Biochemist: The target is a zinc ribbon domain-containing protein from an unclassified Clostridium.

Target sequence: MNLNRKCFFCGTRYHYCPSCPDDELKPVWHVLFCKETCKQMDKILSDHTFKKIADAEAYAALSALTYDLDKIDNPDNVRHIKEILASHKTKKTPQKTPDATASEKQ

Starting nanobody, numbered sequentially: EVQLVESGGGLVQPGGSLRLSCVGSGRYILRMDMGWYRQAPGQEPEFLARISYAGSAKYADSVKGRFTISRDLAKSTVYLQMDYLKPEDTAVYYCNANLPEYGLDAWGQGTQVTVSS

This is the structural model for those sequences.
């Protein structure tokens, strides 16, 4: 089968021919994406870029998906994902007391 | 930032052909619908053709059959093939890209097409 497209999110080559009988009923988003997870991640990153969702929302949305970061051959997308994941770890918390008990569980 | 650069305009005789190109840049360019408009002096702007990122094309009745829009996603480029040009096609031709979901609407600077003997 001819791998005639490259996924805009992850760079994986795949086959999609919308005029072919095998593919004519498939969703048209296959023009750009090899699979639905890539489409979903692209939307999360785009919504984050355009401030439709905040860091915490983007983190939660990415965390709900199963993906392999090493399989994403798109440096800008990988950097963006890493920035979102890192943003969750370092948000300041109110300085109440030097309390090391269970209420400070990570 | 979305930027569009048109090329391919010029002087052509009636009955001739030209192919306009519009190279787009920016992260979201491949998700945007792209199209062509024109404006002649003293005239209102006129829609000519539009192509979706999925390749679906639409044309104004005034140019259907003579003009063909196409898109090369690998080059981030949209083309307007103009055949059987008439003096009435003389205008500045503008490339447009939009993605309303994110409020993106970009225009090129325009390229002059002059059809004259």
């Amino acid at each position: 089968m001819n791998l005639n497209r490259k996924c805009f999110f992850c760079g994986t080559r795949y086959h999609y021919c919308p005029s072919c009988p095998d593919d004519e009923l498939k969703p048209v988003w296959h023009v750009l994406f090899c699979k639905e997870t890539c489409k979903q991640m692209d939307k999360i990153l785009s919504d984050h870029t355009f401030k439709k969702i905040a860091d915490a929302e983007a983190y939660a949305a990415l965390s709900a998906l199963t993906y392999d970061l090493d399989k994403i051959d798109n440096p800008d997308n990988v950097r963006h994902i890493k920035e979102i994941l890192a943003s969750h770890k370092t948000k300041k918390t109110p300085q109440k007391t030097p309390d090391a008990t269970a209420s400070e569980k990570q | 930032e979305v930027q569009l650069v048109e090329s391919g305009g010029g002087l052509v005789q009636p009955g001739g052909s030209l192919r306009l190109s519009c190279v787009g840049s920016g992260r979201y360019i491949l998700r945007m619908d792209m199209g062509w408009y024109r404006q002649a002096p003293g005239q209102e702007p006129e829609f000519l053709a539009r192509i979706s990122y999925a390749g679906s094309a639409k044309y104004a009745d005034s140019v259907k059959g003579r003009f063909t829009i196409s898109r090369d996603l690998a080059k981030s480029t949209v083309y307007l093939q103009m055949d059987y040009l008439k003096p009435e096609d003389t205008a500045v031709y503008y490339c447009n890209a939009n993605l309303p979901e994110y409020g993106l609407d970009a225009w090129g600077q325009g390229t002059q097409v002059t059809v004259s003997s």

Structural biologist: Every structure and binding outcome we discuss is computed, not measured.

Biochemist: How do Y28I and R31N, both in the binder's CDR1, alter the interaction with the target?

Structural biologist: The predicted interaction is greatly diminished. In the starting binder, Y28 rests against target F50, while R31 forms a salt bridge with target D42 and a hydrogen bond to target S46. The variant has no reliable placement, and this trial cannot separate the two changes. The starting design remains the parent, the best so far on which each trial builds.

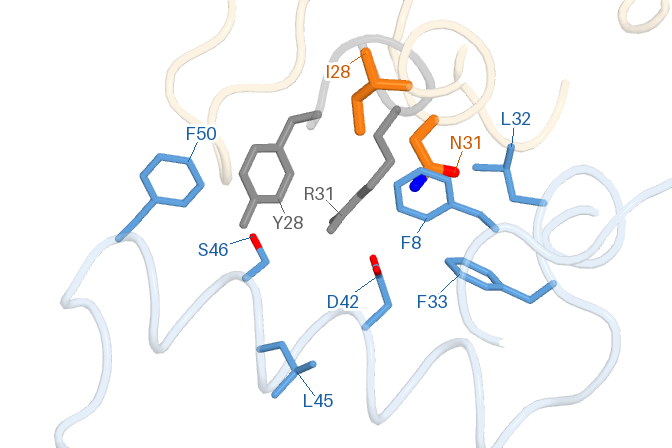
R31N and Y28I near target D42, S46 and F50, with old side chains gray, new ones orange and target residues blue. The close-ups each come from a single predicted structure, whose polar contacts are dashed; the text follows the consensus of the predictions, so the two can differ.

Biochemist: What would you anticipate from R27K in CDR1 with A54G in CDR2?

Structural biologist: A steep decline in predicted binding. The parent's R27 hydrogen-bonds to target N77, and its A54 only grazes target V28 and V31. Lysine may lack arginine's reach, or glycine may loosen the loop, but the variant's placement is too uncertain to tell.

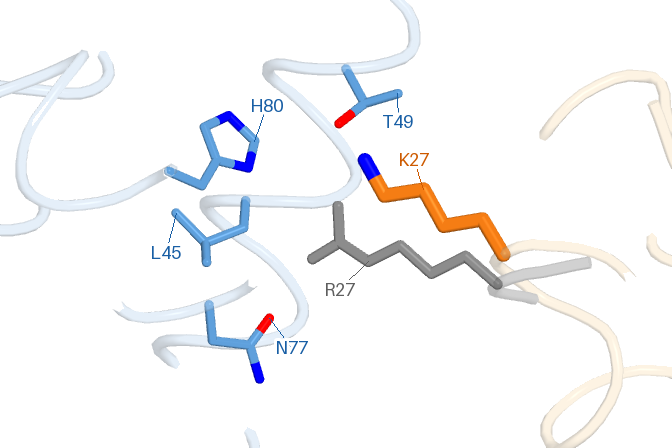
R27K overlaid on the parent's pose, near target T49, N77 and H80.

Biochemist: What consequence does Y28L have together with E101K in CDR3?

Structural biologist: Modelled binding becomes much weaker. Leucine removes the ring that meets target F50. Binder E101 sits near the like-charged target D47, but it also makes a salt bridge to target K43 and a backbone hydrogen bond to target K52. A positive charge beside those lysines could add to the damage.

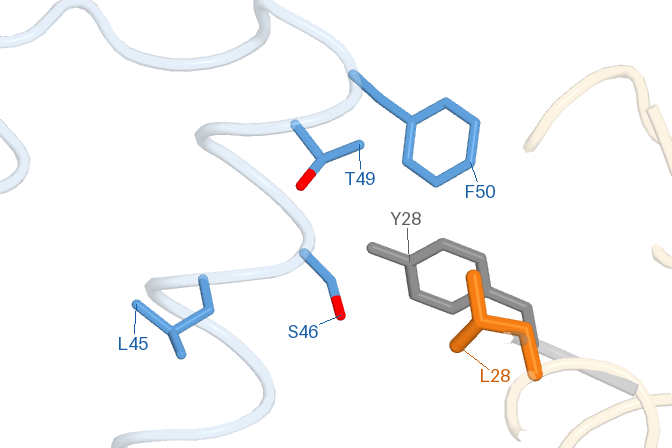
Y28L overlaid on the parent's pose, near target L45, S46, T49 and F50.

Biochemist: Suppose I say R27F would impair recognition of the target. True?

Structural biologist: True, predicted recognition is severely impaired. Phenylalanine cannot replace the hydrogen bond to target N77. Along with the lysine trial, this suggests the site suits arginine's long reach and polar tip.

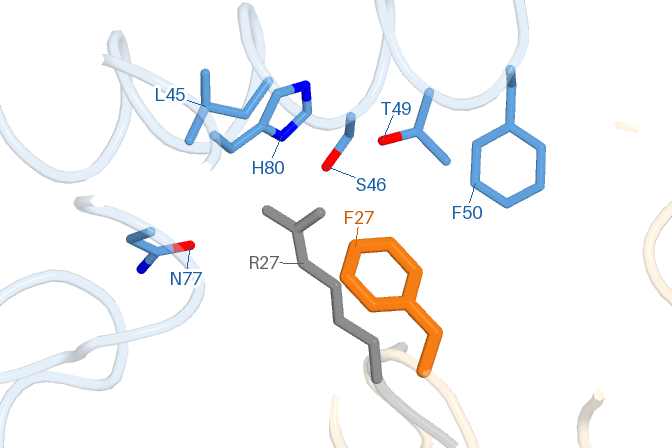
R27F overlaid on the parent's pose, near target F50, N77 and H80.

Biochemist: Would a variant with L104I and D105S, in CDR3, outcompete the parent?

Structural biologist: Yes, it is predicted to, by a wide margin. Binder residue 104 touches target F50 as either leucine or isoleucine, and residue 105 has no consistent target contact before or after. The gains appear elsewhere: binder R27 now lies against target D76 and H80 and hydrogen-bonds to H80. The different branching or the lost charge may let the loops settle differently, but neither change can take sole credit. Both go into the new parent.

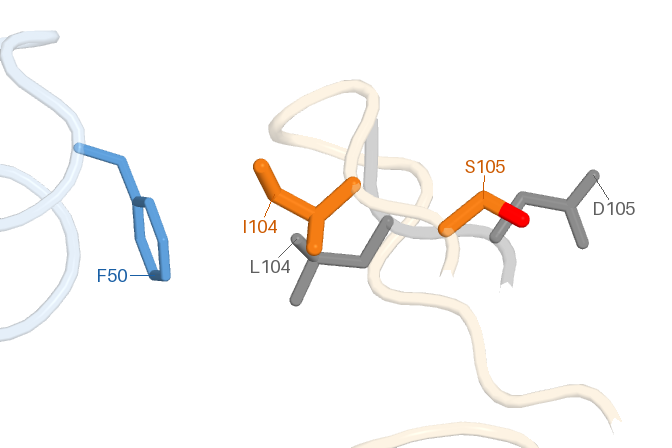
L104I and D105S with target F50.

Biochemist: How does R31Q alter the interaction?

Structural biologist: It is sharply diminished in the prediction. In this parent, R31 leans on target F8 as well as bonding to target D42 and S46. Glutamine can form hydrogen bonds but is shorter and neutral, so losing the salt bridge is a likely cause.

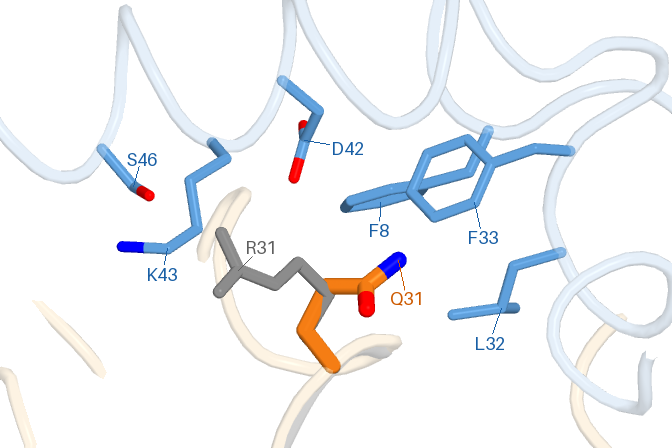
R31Q overlaid on the parent's pose, near target F8, D42 and S46.

Biochemist: What outcome would you expect from Y28T?

Structural biologist: A large decline in computed binding. Binder Y28 now lies across target S46, T49 and F50, hydrogen-bonding to T49 and the backbone of target L45. Threonine keeps a hydroxyl, but is probably too short to cover that stretch of helix.

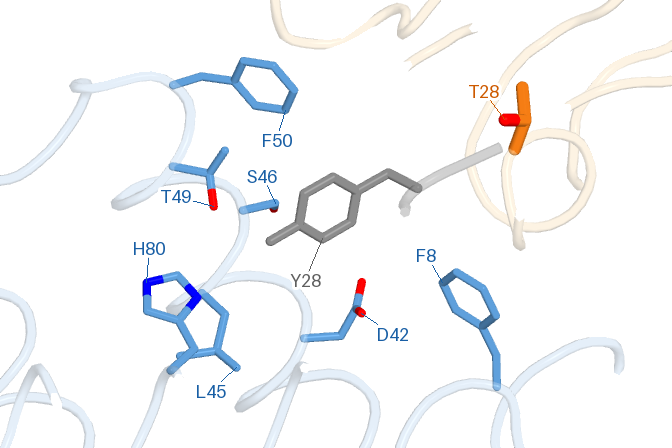
Y28T overlaid on the parent's pose, near target L45, S46, T49 and F50.

Biochemist: What does Y102I, in CDR3, do to binding?

Structural biologist: Binding is predicted to become far weaker. The parent's Y102 nestles against target S46, D47, F50 and K52, with hydrogen bonds to S46 and to both the side chain and backbone of D47. Isoleucine offers neither a flat ring nor a hydroxyl, which may be why no convincing complex emerges.

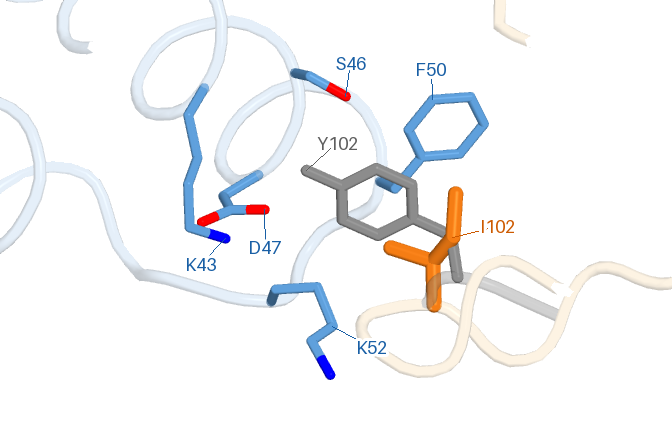
Y102I with target S46, D47, F50 and K52.

Biochemist: True or false: Y28A would impair recognition?

Structural biologist: True, modelled recognition suffers badly. A methyl group can neither span target S46, T49 and F50 nor supply tyrosine's hydrogen bonds, so it presumably leaves a gap against the helix.

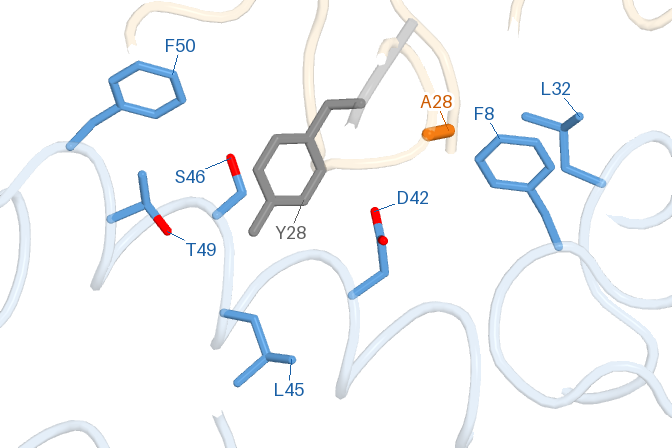
Y28A with target L45, S46, T49 and F50.

Biochemist: Would the L99M variant, changed in CDR3, outcompete the parent?

Structural biologist: Yes, plausibly, since its predicted binding is better. Both side chains sit against target F50, and binder Y28 picks up a contact with target F8. Flexible, unbranched methionine may fit more easily against the F50 ring and let its neighbours adjust. L99M is carried forward into the parent.

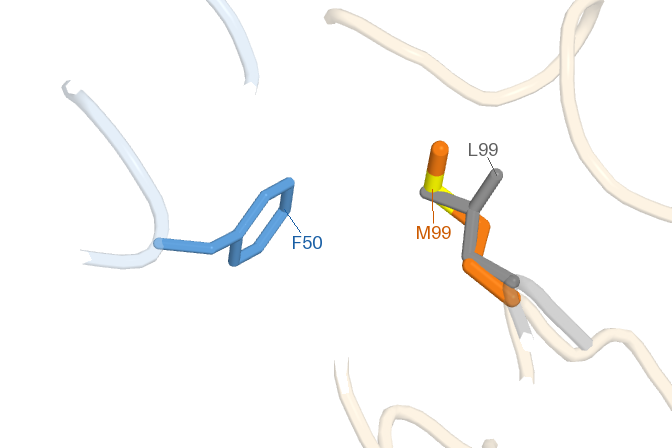
L99M with target F50.

Biochemist: How does R31H affect the interaction?

Structural biologist: The computed interaction is greatly diminished. Binder R31 now lies against target F8 and L32 while still bonding to target D42 and S46. Histidine is shorter and mostly uncharged, so it probably cannot serve both the hydrophobic patch and the acid.

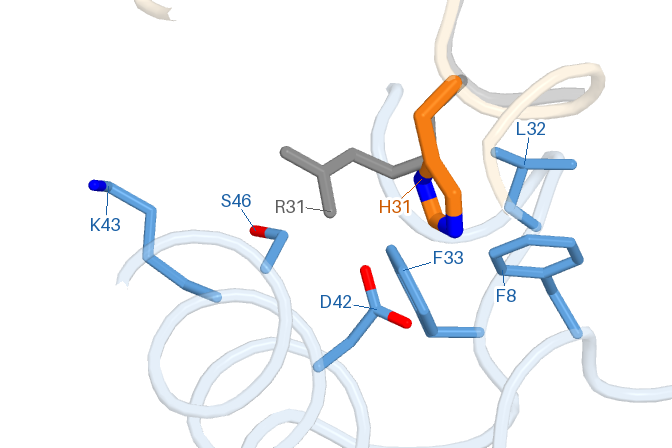
R31H overlaid on the parent's pose, near target F8, L32, D42 and S46.

Biochemist: And what would you anticipate from R31Y?

Structural biologist: A steep drop in predicted binding. A ring might suit target F8 and L32, but tyrosine has no positive charge for target D42, and its bulk may be hard to accommodate.

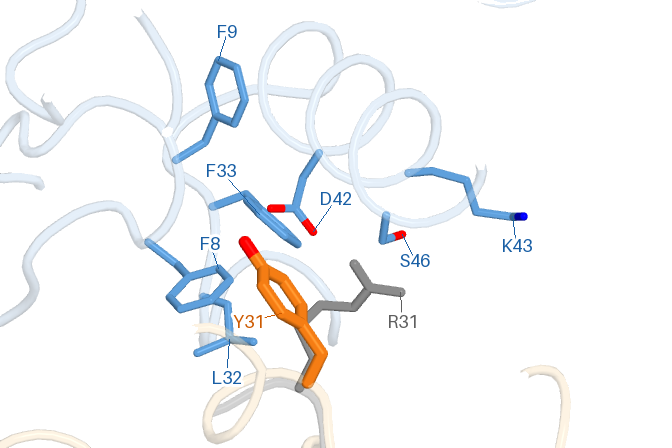
R31Y overlaid on the parent's pose, near target F8, L32, F33 and D42.

Biochemist: What consequence does Y102M have?

Structural biologist: Expected binding becomes much weaker. Methionine could offer target F50 a hydrophobic surface, but cannot reproduce tyrosine's hydrogen bonds to target S46 and D47. As with isoleucine, hydrophobicity alone seems insufficient.

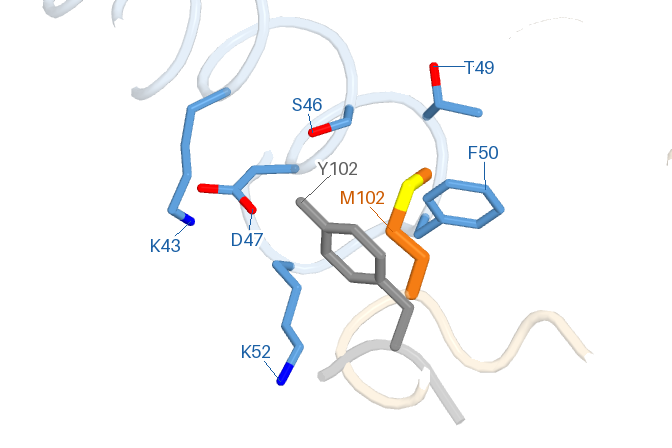
Y102M overlaid on the parent's pose, near target S46, D47, F50 and K52.

Biochemist: Y28M with Y53S, in CDR2, would impair recognition. Is that true?

Structural biologist: True, and heavily so in the prediction. The parent's Y28 contacts target F8, S46, T49 and F50 and hydrogen-bonds to T49, while its Y53 covers target V31 and L32. With both rings gone, the binder finds no dependable position, though how much each loss matters is unresolved.

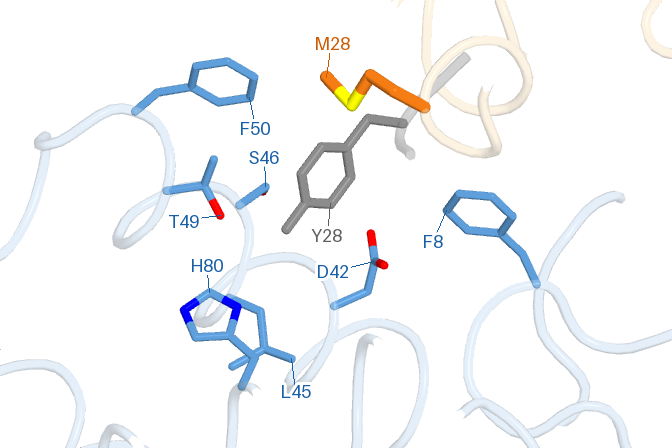
Y28M overlaid on the parent's pose, near target F8, S46, T49 and F50.

Biochemist: Would the R31M variant outcompete the parent?

Structural biologist: No, it is predicted to lose by a long way. Methionine resembles the hydrophobic stem of arginine and might still meet target F8 and L32, but it lacks the charged tip for target D42 and S46. That tip appears to be what matters.

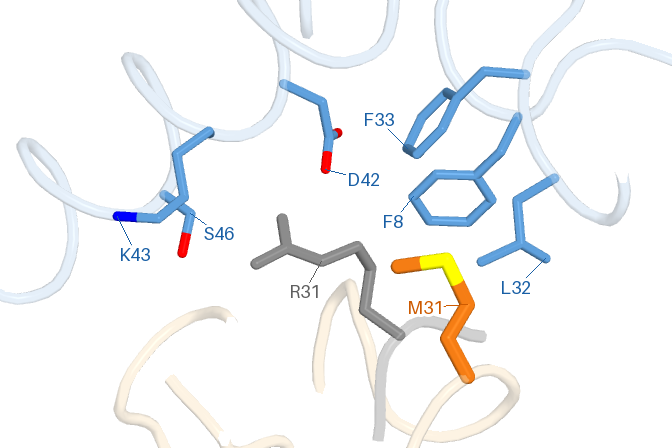
R31M with target F8, L32, D42 and S46.

Biochemist: How do R31Q and Y53R together alter the interaction?

Structural biologist: The modelled interaction is greatly diminished. Glutamine again gives up the salt bridge to target D42, while arginine replaces the ring on the hydrophobic target residues V31 and L32. R31Q alone is very damaging in an earlier parent, so we learn only that Y53R does not rescue it.

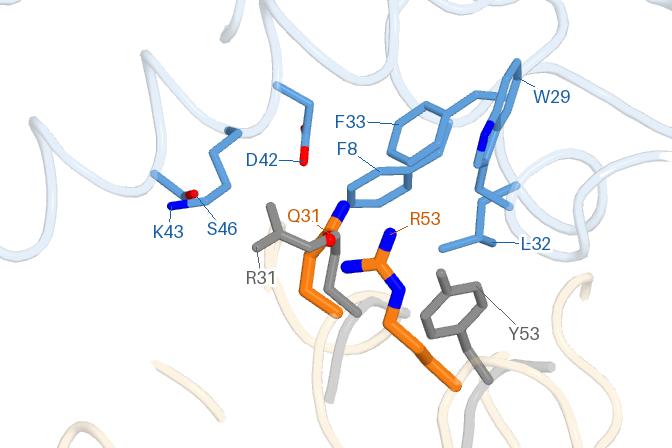
R31Q and Y53R overlaid on the parent's pose, near target W29, L32, D42 and S46.

Biochemist: What would you expect from Y28F with L30M, both in CDR1?

Structural biologist: A decline in predicted binding, though the binder still docks. Its F28 keeps contact with target S46, T49 and F50 and adds D42 and L45, but loses target F8 and the hydrogen bond to T49. Its M30 touches target F8, whereas L30 also reaches target L32. Elsewhere, binder R31 gains contact with target F33, and binder E101 comes close to the like-charged target D47. Keeping the ring may preserve the pose, while either change could account for the decline.

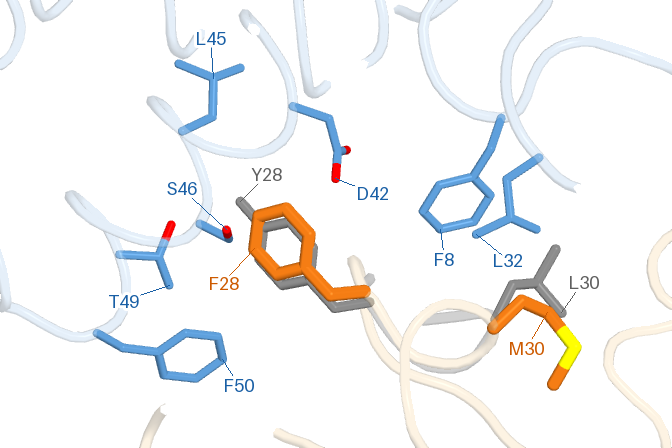
Y28F and L30M with target F8, L32, T49 and F50.

Biochemist: Which design comes out best overall?

Structural biologist: The one carrying L99M, L104I and D105S. Its predicted binding is far better than the starting design's, with moderate confidence in the modelled interface.

Final sequence: EVQLVESGGGLVQPGGSLRLSCVGSGRYILRMDMGWYRQAPGQEPEFLARISYAGSAKYADSVKGRFTISRDLAKSTVYLQMDYLKPEDTAVYYCNANMPEYGISAWGQGTQVTVSS

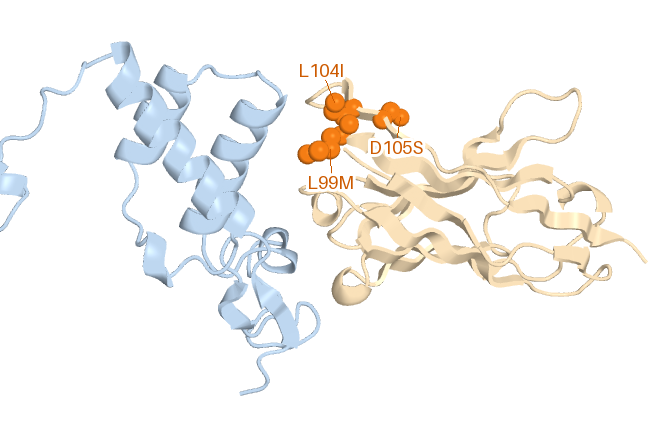
The whole final complex, with the target pale blue, the binder pale orange and the side chains changed from the start as orange spheres.

Biochemist: So what does this target want from a binder?

Structural biologist: The predictions favor arginine at binder position 31, reaching past target F8 and L32 to D42 and S46, and tyrosines at 28 and 102, laying their rings and hydrogen bonds along the target helix from S46 to F50. They also favor keeping binder R27 against target D76, N77 and H80.

Around those anchors, they favor hydrophobic side chains: binder M99 and I104 on target F50, with I104 assessed only alongside S105. Binder L30 and Y53 cover the patch formed by target F8, V31 and L32, though neither is changed on its own.

They argue against removing the charge at binder position 31, replacing either anchor tyrosine with a nonaromatic residue, or putting phenylalanine at 27. Reversing the charge at 101 is suspect, but not isolated. The predicted gains come from modest CDR3 changes that leave the anchors intact.